Mutating a minibinder against NusG

Target sequence: MDDFGKRDWLVIRTRPRWEKKVYNQIVKGNINAFLPLITTIKKWSDRKKKVEIPMFNSYIFVNVNKLERQQAIQGTLGAMNYIFYNGRPARVSEQEINSIKISLRSPEKVRIENNLVMKGDYVEITSGPFMGMNGIITEIRGNYKLTVNLYELSMSLNIVINPNEIKKIEKPDEQ

Starting binder sequence: DAFKKFRKVLKRFYKKLKNKEVREAIQKNIDLTDKLMSGKISLSEAKKIVEKEKKSGGLSYAQWDLLELMQEFLDRQ

This is the structural model for those sequences.
């Protein structure tokens, strides 16, 4: 009975600095979208101004079925293409989306890298702004780093954390 | 009948999607479905046509996506 299939989180590449304009058009069309924004301070000549910038430049996340993924890209000014993985649109899991949302609680502590981290124990953060985030923990020079992979984007969120704020968990079934 | 139901889904796509290139890609899927329903081609022949078109290169997103939709449907038959 679901003529258009289930919804997947996909990634649209936008024109540079068009992320919010693309977001607004997509949500106006009743399509579920997520644009992670970071509030930062920029200096203008004699003052400071708060601005919102994308956490992922030129990327917007959309939760779409087969009809909606045509609708989201077609006729949306500034939407250029879907990001592809192995010959199809890259998928972002619900857990990966949730991790991005948690990371926005203190984005200044989050570094995005264009790599995956495959080695380390799987853990959950138990306190602080990132409580509930799951990922792979590694030790670097006496510091602990939590990594959340965005597998089909070949990117990762990386956070330096206190080892007393984690617990080991079993790696969940992803996808 | 799965083919008849799939054809109705394609018609609904056609109604909702107004871009000319997308409509042409949908129409190709409708035509292929009609050939299957009439017995003009077999399921195996239809699968080969879709595979060949996906390999042709130079596909727009609309063309690629509608070929994927057709391939997914055929694979379930």
């Amino acid at each position: 009975m679901d003529d258009f299939g289930k919804r997947d989180w996909l990634v649209i590449r936008t024109r540079p600095r068009w992320e919010k304009k693309v977001y607004n058009q997509i949500v106006k069309g009743n399509i579920n979208a997520f644009l992670p924004l970071i509030t930062t301070i920029k200096k203008w000549s004699d003052r400071k101004k708060k601005v919102e910038i994308p956490m992922f430049n030129s990327y917007i996340f959309v939760n779409v079925n087969k009809l909606e993924r045509q609708q989201a890209i077609q006729g949306t000014l500034g939407a250029m293409n879907y990001i592809f993985y192995n010959g199809r649109p890259a998928r972002v899991s619900e857990q990966e989306i949730n991790s991005i949302k948690i990371s926005l609680r203190s984005p200044e502590k989050v570094r995005i890298e264009n790599n995956l981290v495959m080695k380390g124990d799987y853990v959950e953060i138990t306190s602080g702004p990132f409580m509930g985030m799951n990922g792979i923990i590694t030790e670097i020079r006496g510091n602990y780093k939590l990594t959340v992979n965005l597998y089909e984007l070949s990117m990762s969120l990386n956070i330096v954390i206190n080892p007393n704020e984690i617990k080991k968990i079993e790696k969940p079934d992803e996808q | 009948d799965a083919f008849k139901k799939f054809r109705k889904v394609l018609k609904r796509f056609y109604k909702k999607l107004k871009n000319k290139e997308v409509r042409e890609a949908i129409q190709k899927n409708i035509d292929l479905t009609d050939k299957l329903m009439s017995g003009k081609i077999s399921l195996s022949e239809a699968k080969k046509i879709v595979e060949k078109e996906k390999k042709s290169g130079g596909l727009s997103y609309a063309q690629w996506d509608l070929l994927e939709l057709m391939q997914e449907f055929l694979d379930r038959q």

The target is the antitermination protein NusG from the Bacteroidota/Chlorobiota group, and the binder is a helical protein of 77 residues. The site includes a helical stretch of the target bearing K66, L67, R69, Q70, Q71 and Q74, with nearby loop residues such as F4, F84 and P89. However plausible they look, all structures and binding effects here are computed, not measured.

Each trial mutates the reference, meaning the best binder so far, and is compared with it. Mutated positions always belong to the binder.

Trial 1. What happens with V to T at position 22, in helix 2, and L to M at position 66, in helix 4? Prediction: The variant is predicted to bind better and becomes the reference. V22 rests against target Q74, whereas the similarly shaped T adds a hydroxyl that hydrogen-bonds to it. L66 only grazes target Q70, while the longer, flexible M packs against it. Either gain could be responsible.

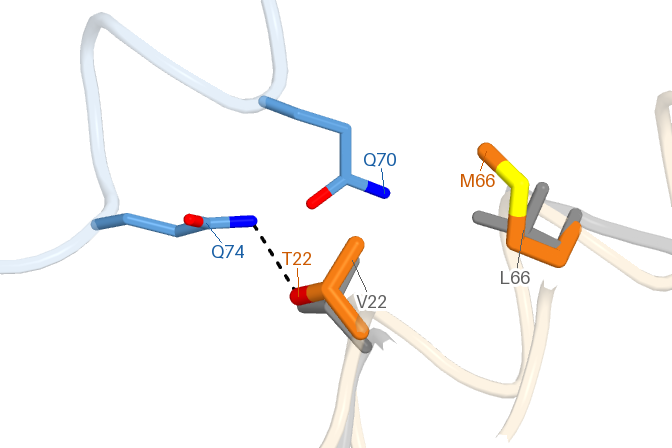
V to T at 22 and L to M at 66 near target Q70 and Q74, with old side chains gray, new ones orange and target residues blue. Dashes in these pictures mark polar contacts in a single prediction; the text follows the consensus of the predictions, so the two can differ.

Trial 2. How does the binder fare with Y to V at position 61 and A to H at position 62, both in helix 4? Prediction: It is predicted to bind far worse, with no reliable placement on the target. In the reference, Y61 lies against target Q70, Y82 and F84, and A62 just brushes Q70. V may be too short to cover that surface, or H too bulky for its spot.

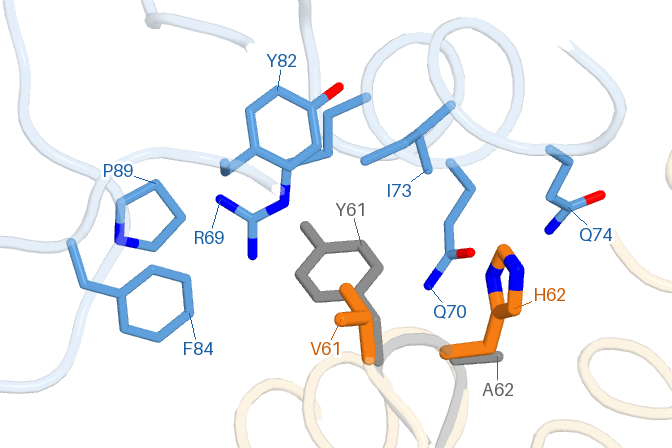
Y to V at 61 and A to H at 62, overlaid on the reference pose near target Q70, Y82 and F84.

Trial 3. What follows from R to Y at position 12, in helix 1, and L to F at position 17, in the loop after it? Prediction: Predicted binding is far worse, and the pose is uncertain. R12 packs against target D3 and F4 and forms a salt bridge with D3, which uncharged Y cannot make. L17 nestles against target L67, Q70 and Q71, where a rigid ring may fit poorly.

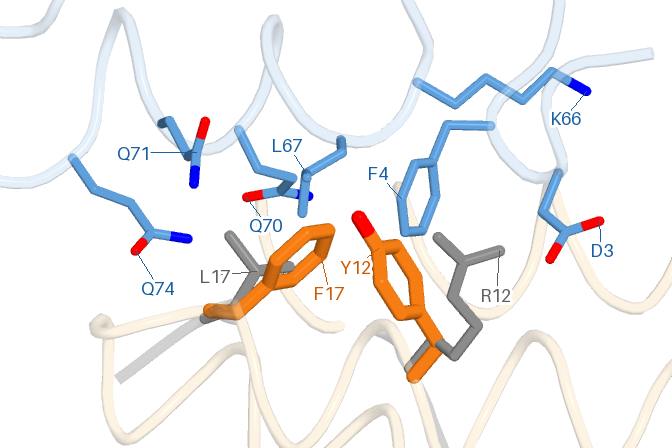
R to Y at 12 and L to F at 17, overlaid on the reference pose near target D3, F4, L67, Q70 and Q71.

Trial 4. What about R to Y at position 12 with L to I at position 17? Prediction: This pair is also predicted to bind far worse, again without a dependable pose. I matches L in size but branches closer to the backbone. The shared loss of R12 and its salt bridge could explain both results, but so could a need for the shape of L17.

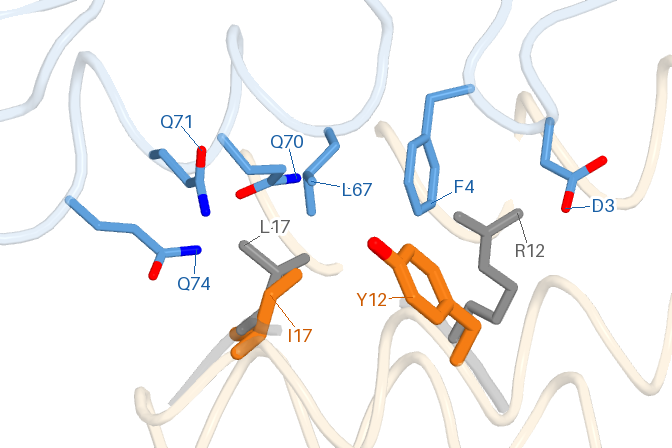
R to Y at 12 and L to I at 17, overlaid on the reference pose near target D3, F4, L67 and Q70.

Trial 5. What is the effect of A to I at position 2 and K to L at position 16, both in helix 1? Prediction: The binder is predicted to bind better, and both mutations are kept. Position 2 makes no lasting target contact before or after. L16 packs against target F4 and L67, as K16 does. A nonpolar side chain plausibly suits these oily neighbours better than a charged one, though its effect is not isolated.

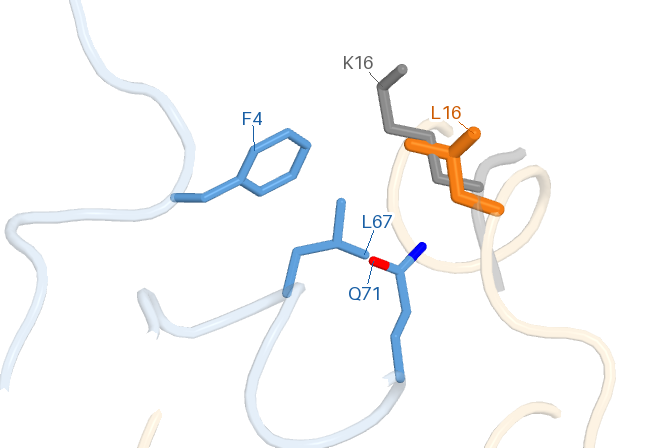
K to L at 16 beside target F4, L67 and Q71.

Trial 6. What comes of N to D at position 19, T to V at 22, W to L at 64 and M to F at 66? Prediction: The variant is predicted to bind far worse, in a shifted pose. The loop residue D19 only skims target Q74, where N19 packs, and V22 cannot hydrogen-bond to it. In helix 4, L64 loses the ring's contacts with target F84, R88 and P89, while F66 still meets Q70. Binder R12 also loses its salt bridge. New contacts, such as binder F6 with target F4, apparently do not compensate.

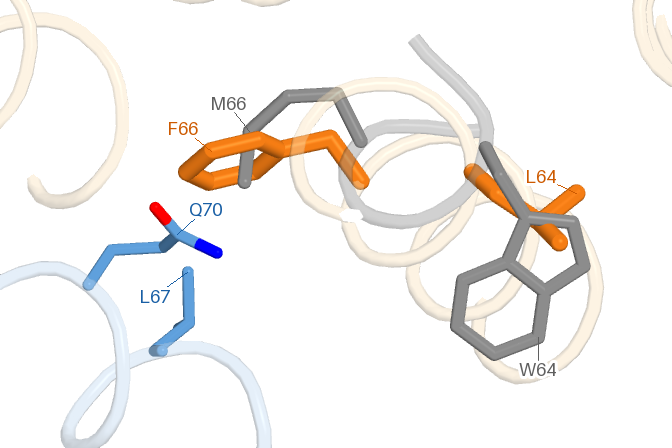
W to L at 64 and M to F at 66 near target L67 and Q70, with the reference overlaid on the variant's pose.

Trial 7. What results from K to L at position 54, in helix 3, and Y to Q at position 61? Prediction: Binding is predicted to be far worse, and the binder sits differently. Q61 hydrogen-bonds to the backbone of target V160, in place of the ring's packing against Q70, Y82 and F84. Position 54 has no stable target contact either way, so it is unclear how the two mutations share the effect.

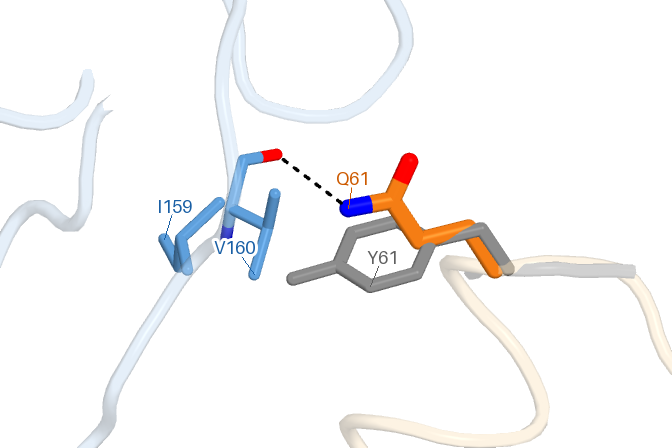
Y to Q at 61 near target I159 and V160, with the reference overlaid on the variant's pose.

Trial 8. How do K to R at position 8, F to Y at 13, Q to K at 63 and R to E at 76 act together? Prediction: They give a variant predicted to bind better, which becomes the reference. In helix 1, Y13 keeps the aromatic packing of F13 against target F4, K66 and L67. The other three positions make no persistent target contact, so the contacts do not explain the gain.

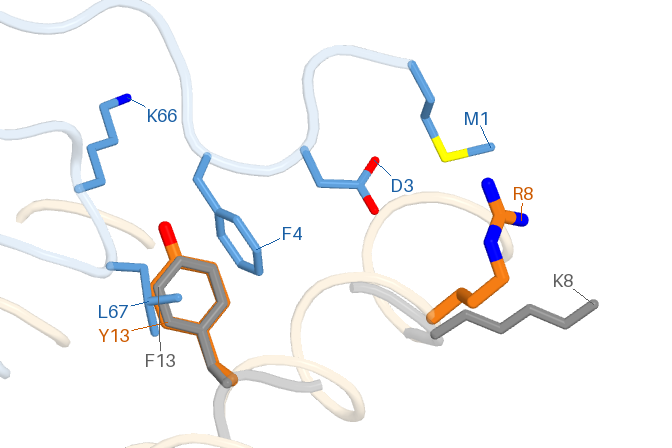
F to Y at 13 and K to R at 8 near target D3, F4, K66 and L67.

Trial 9. What does Y to V at position 61 do alone? Prediction: The binder is predicted to bind far worse. Y61 spans target Q70, I73, Y82 and F84, but V reaches only Y82. Binder W64 and D65 gain packing against target G87 and R69, seemingly too little to offset the loss. This mutation could therefore account for trial 2 by itself.

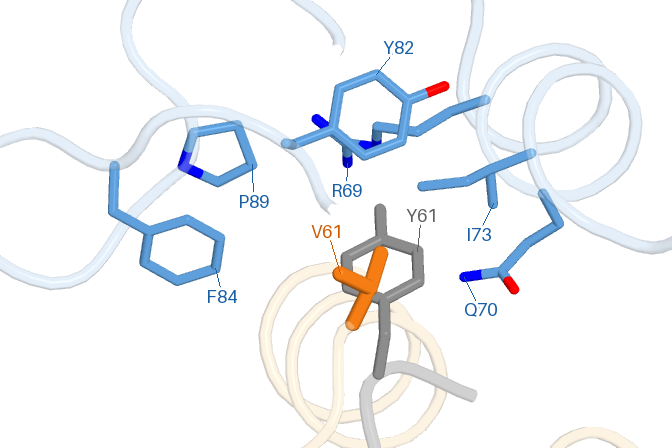
Y to V at 61 among target Q70, I73, Y82 and F84.

Trial 10. What happens with Y to R at position 13? Prediction: The variant is predicted to bind far worse and has no trustworthy pose. Both F and Y here pack against target F4, K66 and L67. R probably suits this patch poorly, bringing positive charge to two nonpolar side chains and a lysine.

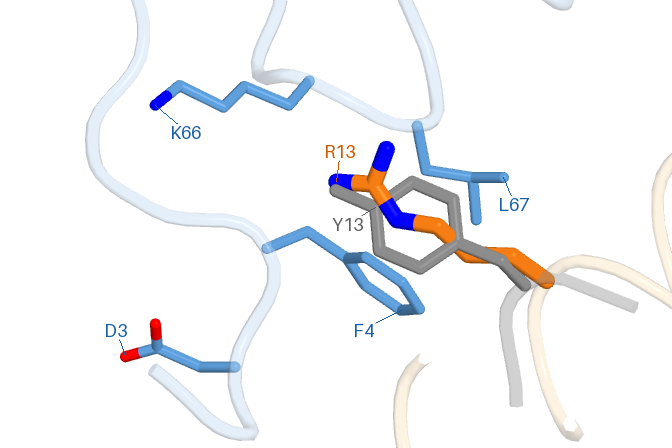
Y to R at 13 near target F4, K66 and L67.

Trial 11. What does Y to Q at position 61 do alone? Prediction: It is predicted to bind better and is carried forward. Q61 gives up the ring's packing and only brushes target R69, F84, G87 and P89. The pose shifts: binder I2, K5 and F6 now pack against target F4, while R12 loses F4 and its salt bridge to D3. The gain may come from this new seating, which V61 does not produce. Trial 7 includes K to L at 54 and lacks the trial 8 mutations, so the effect of Q61 appears to depend on context.

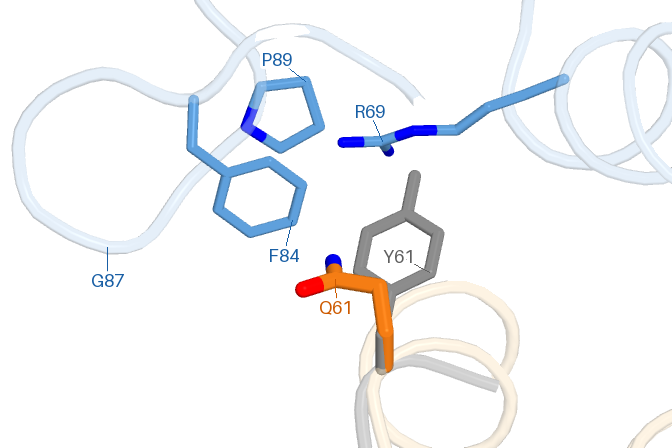
Y to Q at 61 near target R69, F84, G87 and P89, with the earlier reference overlaid on the variant's pose.

Trial 12. What is the effect of F to Y at position 73, in helix 4? Prediction: Predicted binding is far worse, with no convincing pose. F73 packs against target F4. The only addition is a hydroxyl, which may crowd this nonpolar contact or be buried without a hydrogen-bonding partner.

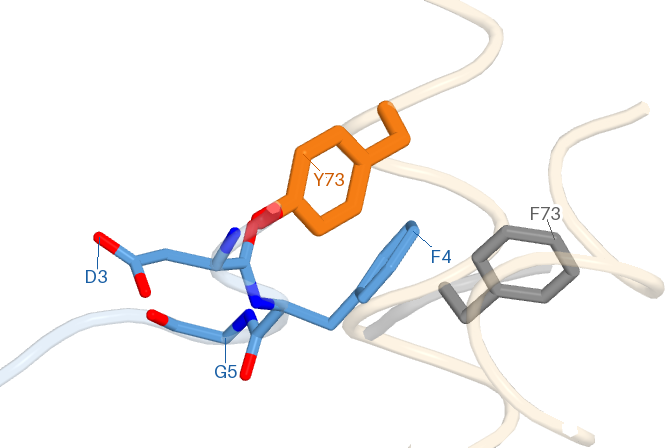
F to Y at 73, overlaid on the reference pose near target D3, F4 and G5.

Trial 13. What about K to R at position 5, V to A at 9, L to A at 17 and F to Y at 73? Prediction: This set is predicted to bind far worse and cannot be placed reliably. Binder K5, V9 and F73 all contact target F4, and L17 meets target Q70 and Q71. The small alanines probably remove packing, but Y73 alone is already damaging, so the others cannot be judged.

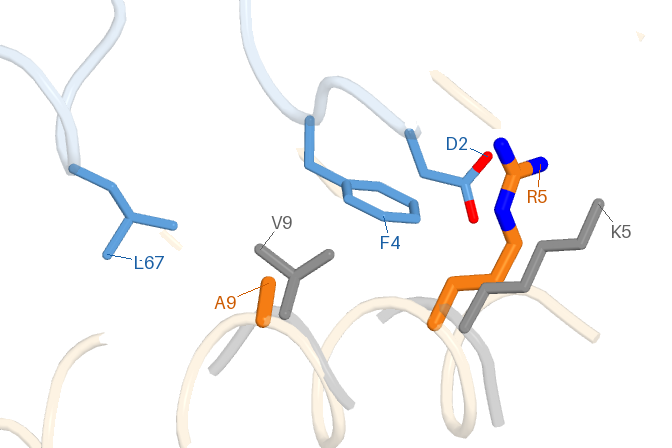
K to R at 5 and V to A at 9, overlaid on the reference pose near target D2, F4 and L67.

Trial 14. What follows from K to N at position 15, K to P at 20, K to A at 55 and W to I at 64? Prediction: The variant is predicted to bind far worse, with its pose unresolved. None of these positions holds a lasting target contact in the current reference, so contacts offer no explanation. The binder's own fold may suffer, perhaps from proline in helix 2 or the loss of the large W.

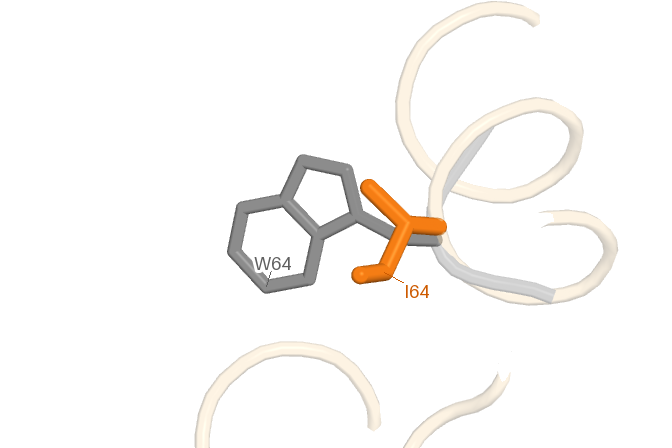
W to I at 64, overlaid on the reference pose, with no target residue near enough to draw.

Trial 15. What comes of K to E at position 5, T to V at 22, K to D at 35 and M to I at 66? Prediction: Far worse binding is predicted. E5 still packs against target F4, and position 35 stays out of steady contact. V22 loses the hydrogen bond to target Q74 and only grazes Q70. M66 packs against target K66 and L67, whereas the branched I merely brushes L67 and Q70. Binder Y13 also loses a hydrogen bond to target Q71, and binder D65 and L69 lose packing. The cost may be spread over several mutations.

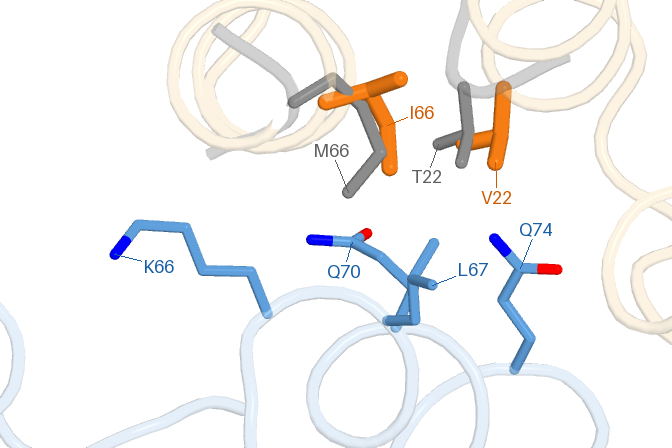
M to I at 66 and T to V at 22 near target K66, L67, Q70 and Q74.

The best design is that of trial 11, which also carries the mutations of trials 1, 5 and 8. It is predicted to bind far better than the start, with a confidently modelled interface.

Final binder sequence: DIFKKFRRVLKRYYKLLKNKETREAIQKNIDLTDKLMSGKISLSEAKKIVEKEKKSGGLSQAKWDMLELMQEFLDEQ

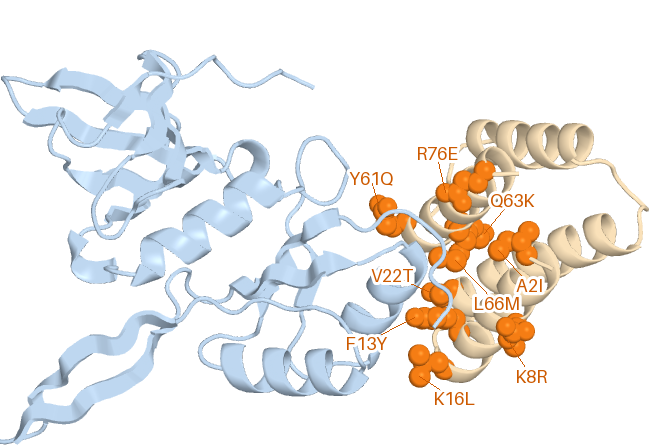
The final complex, with the target pale blue, the binder pale orange and side chains that differ from the start as orange spheres.

The predictions favor a largely nonpolar cradle for target F4, built from binder I2, F6, V9, L69, F73 and the hydrocarbon stem of K5. Target L67 is covered by binder Y13, I26, M66 and L69, and binder L16 and L17 pack against target Q71. Polar partners complete the site: binder T22 hydrogen-bonds to target Q74, Y13 to Q71 and D65 to Q70. Acidic side chains answer the target's positive charges, with binder D65 pairing with R69, and binder E68 and E72 with K66, although no trial mutates these three.

The clearest things to avoid, each tested alone, are R in place of the ring at 13, Y in place of F at 73, and V at 61. Combined mutations more tentatively favor keeping the hydroxyl at 22, L at 17 and flexible M at 66. Polar Q is favored at 61 in the final background, where the binder's predicted pose gathers more side chains around target F4.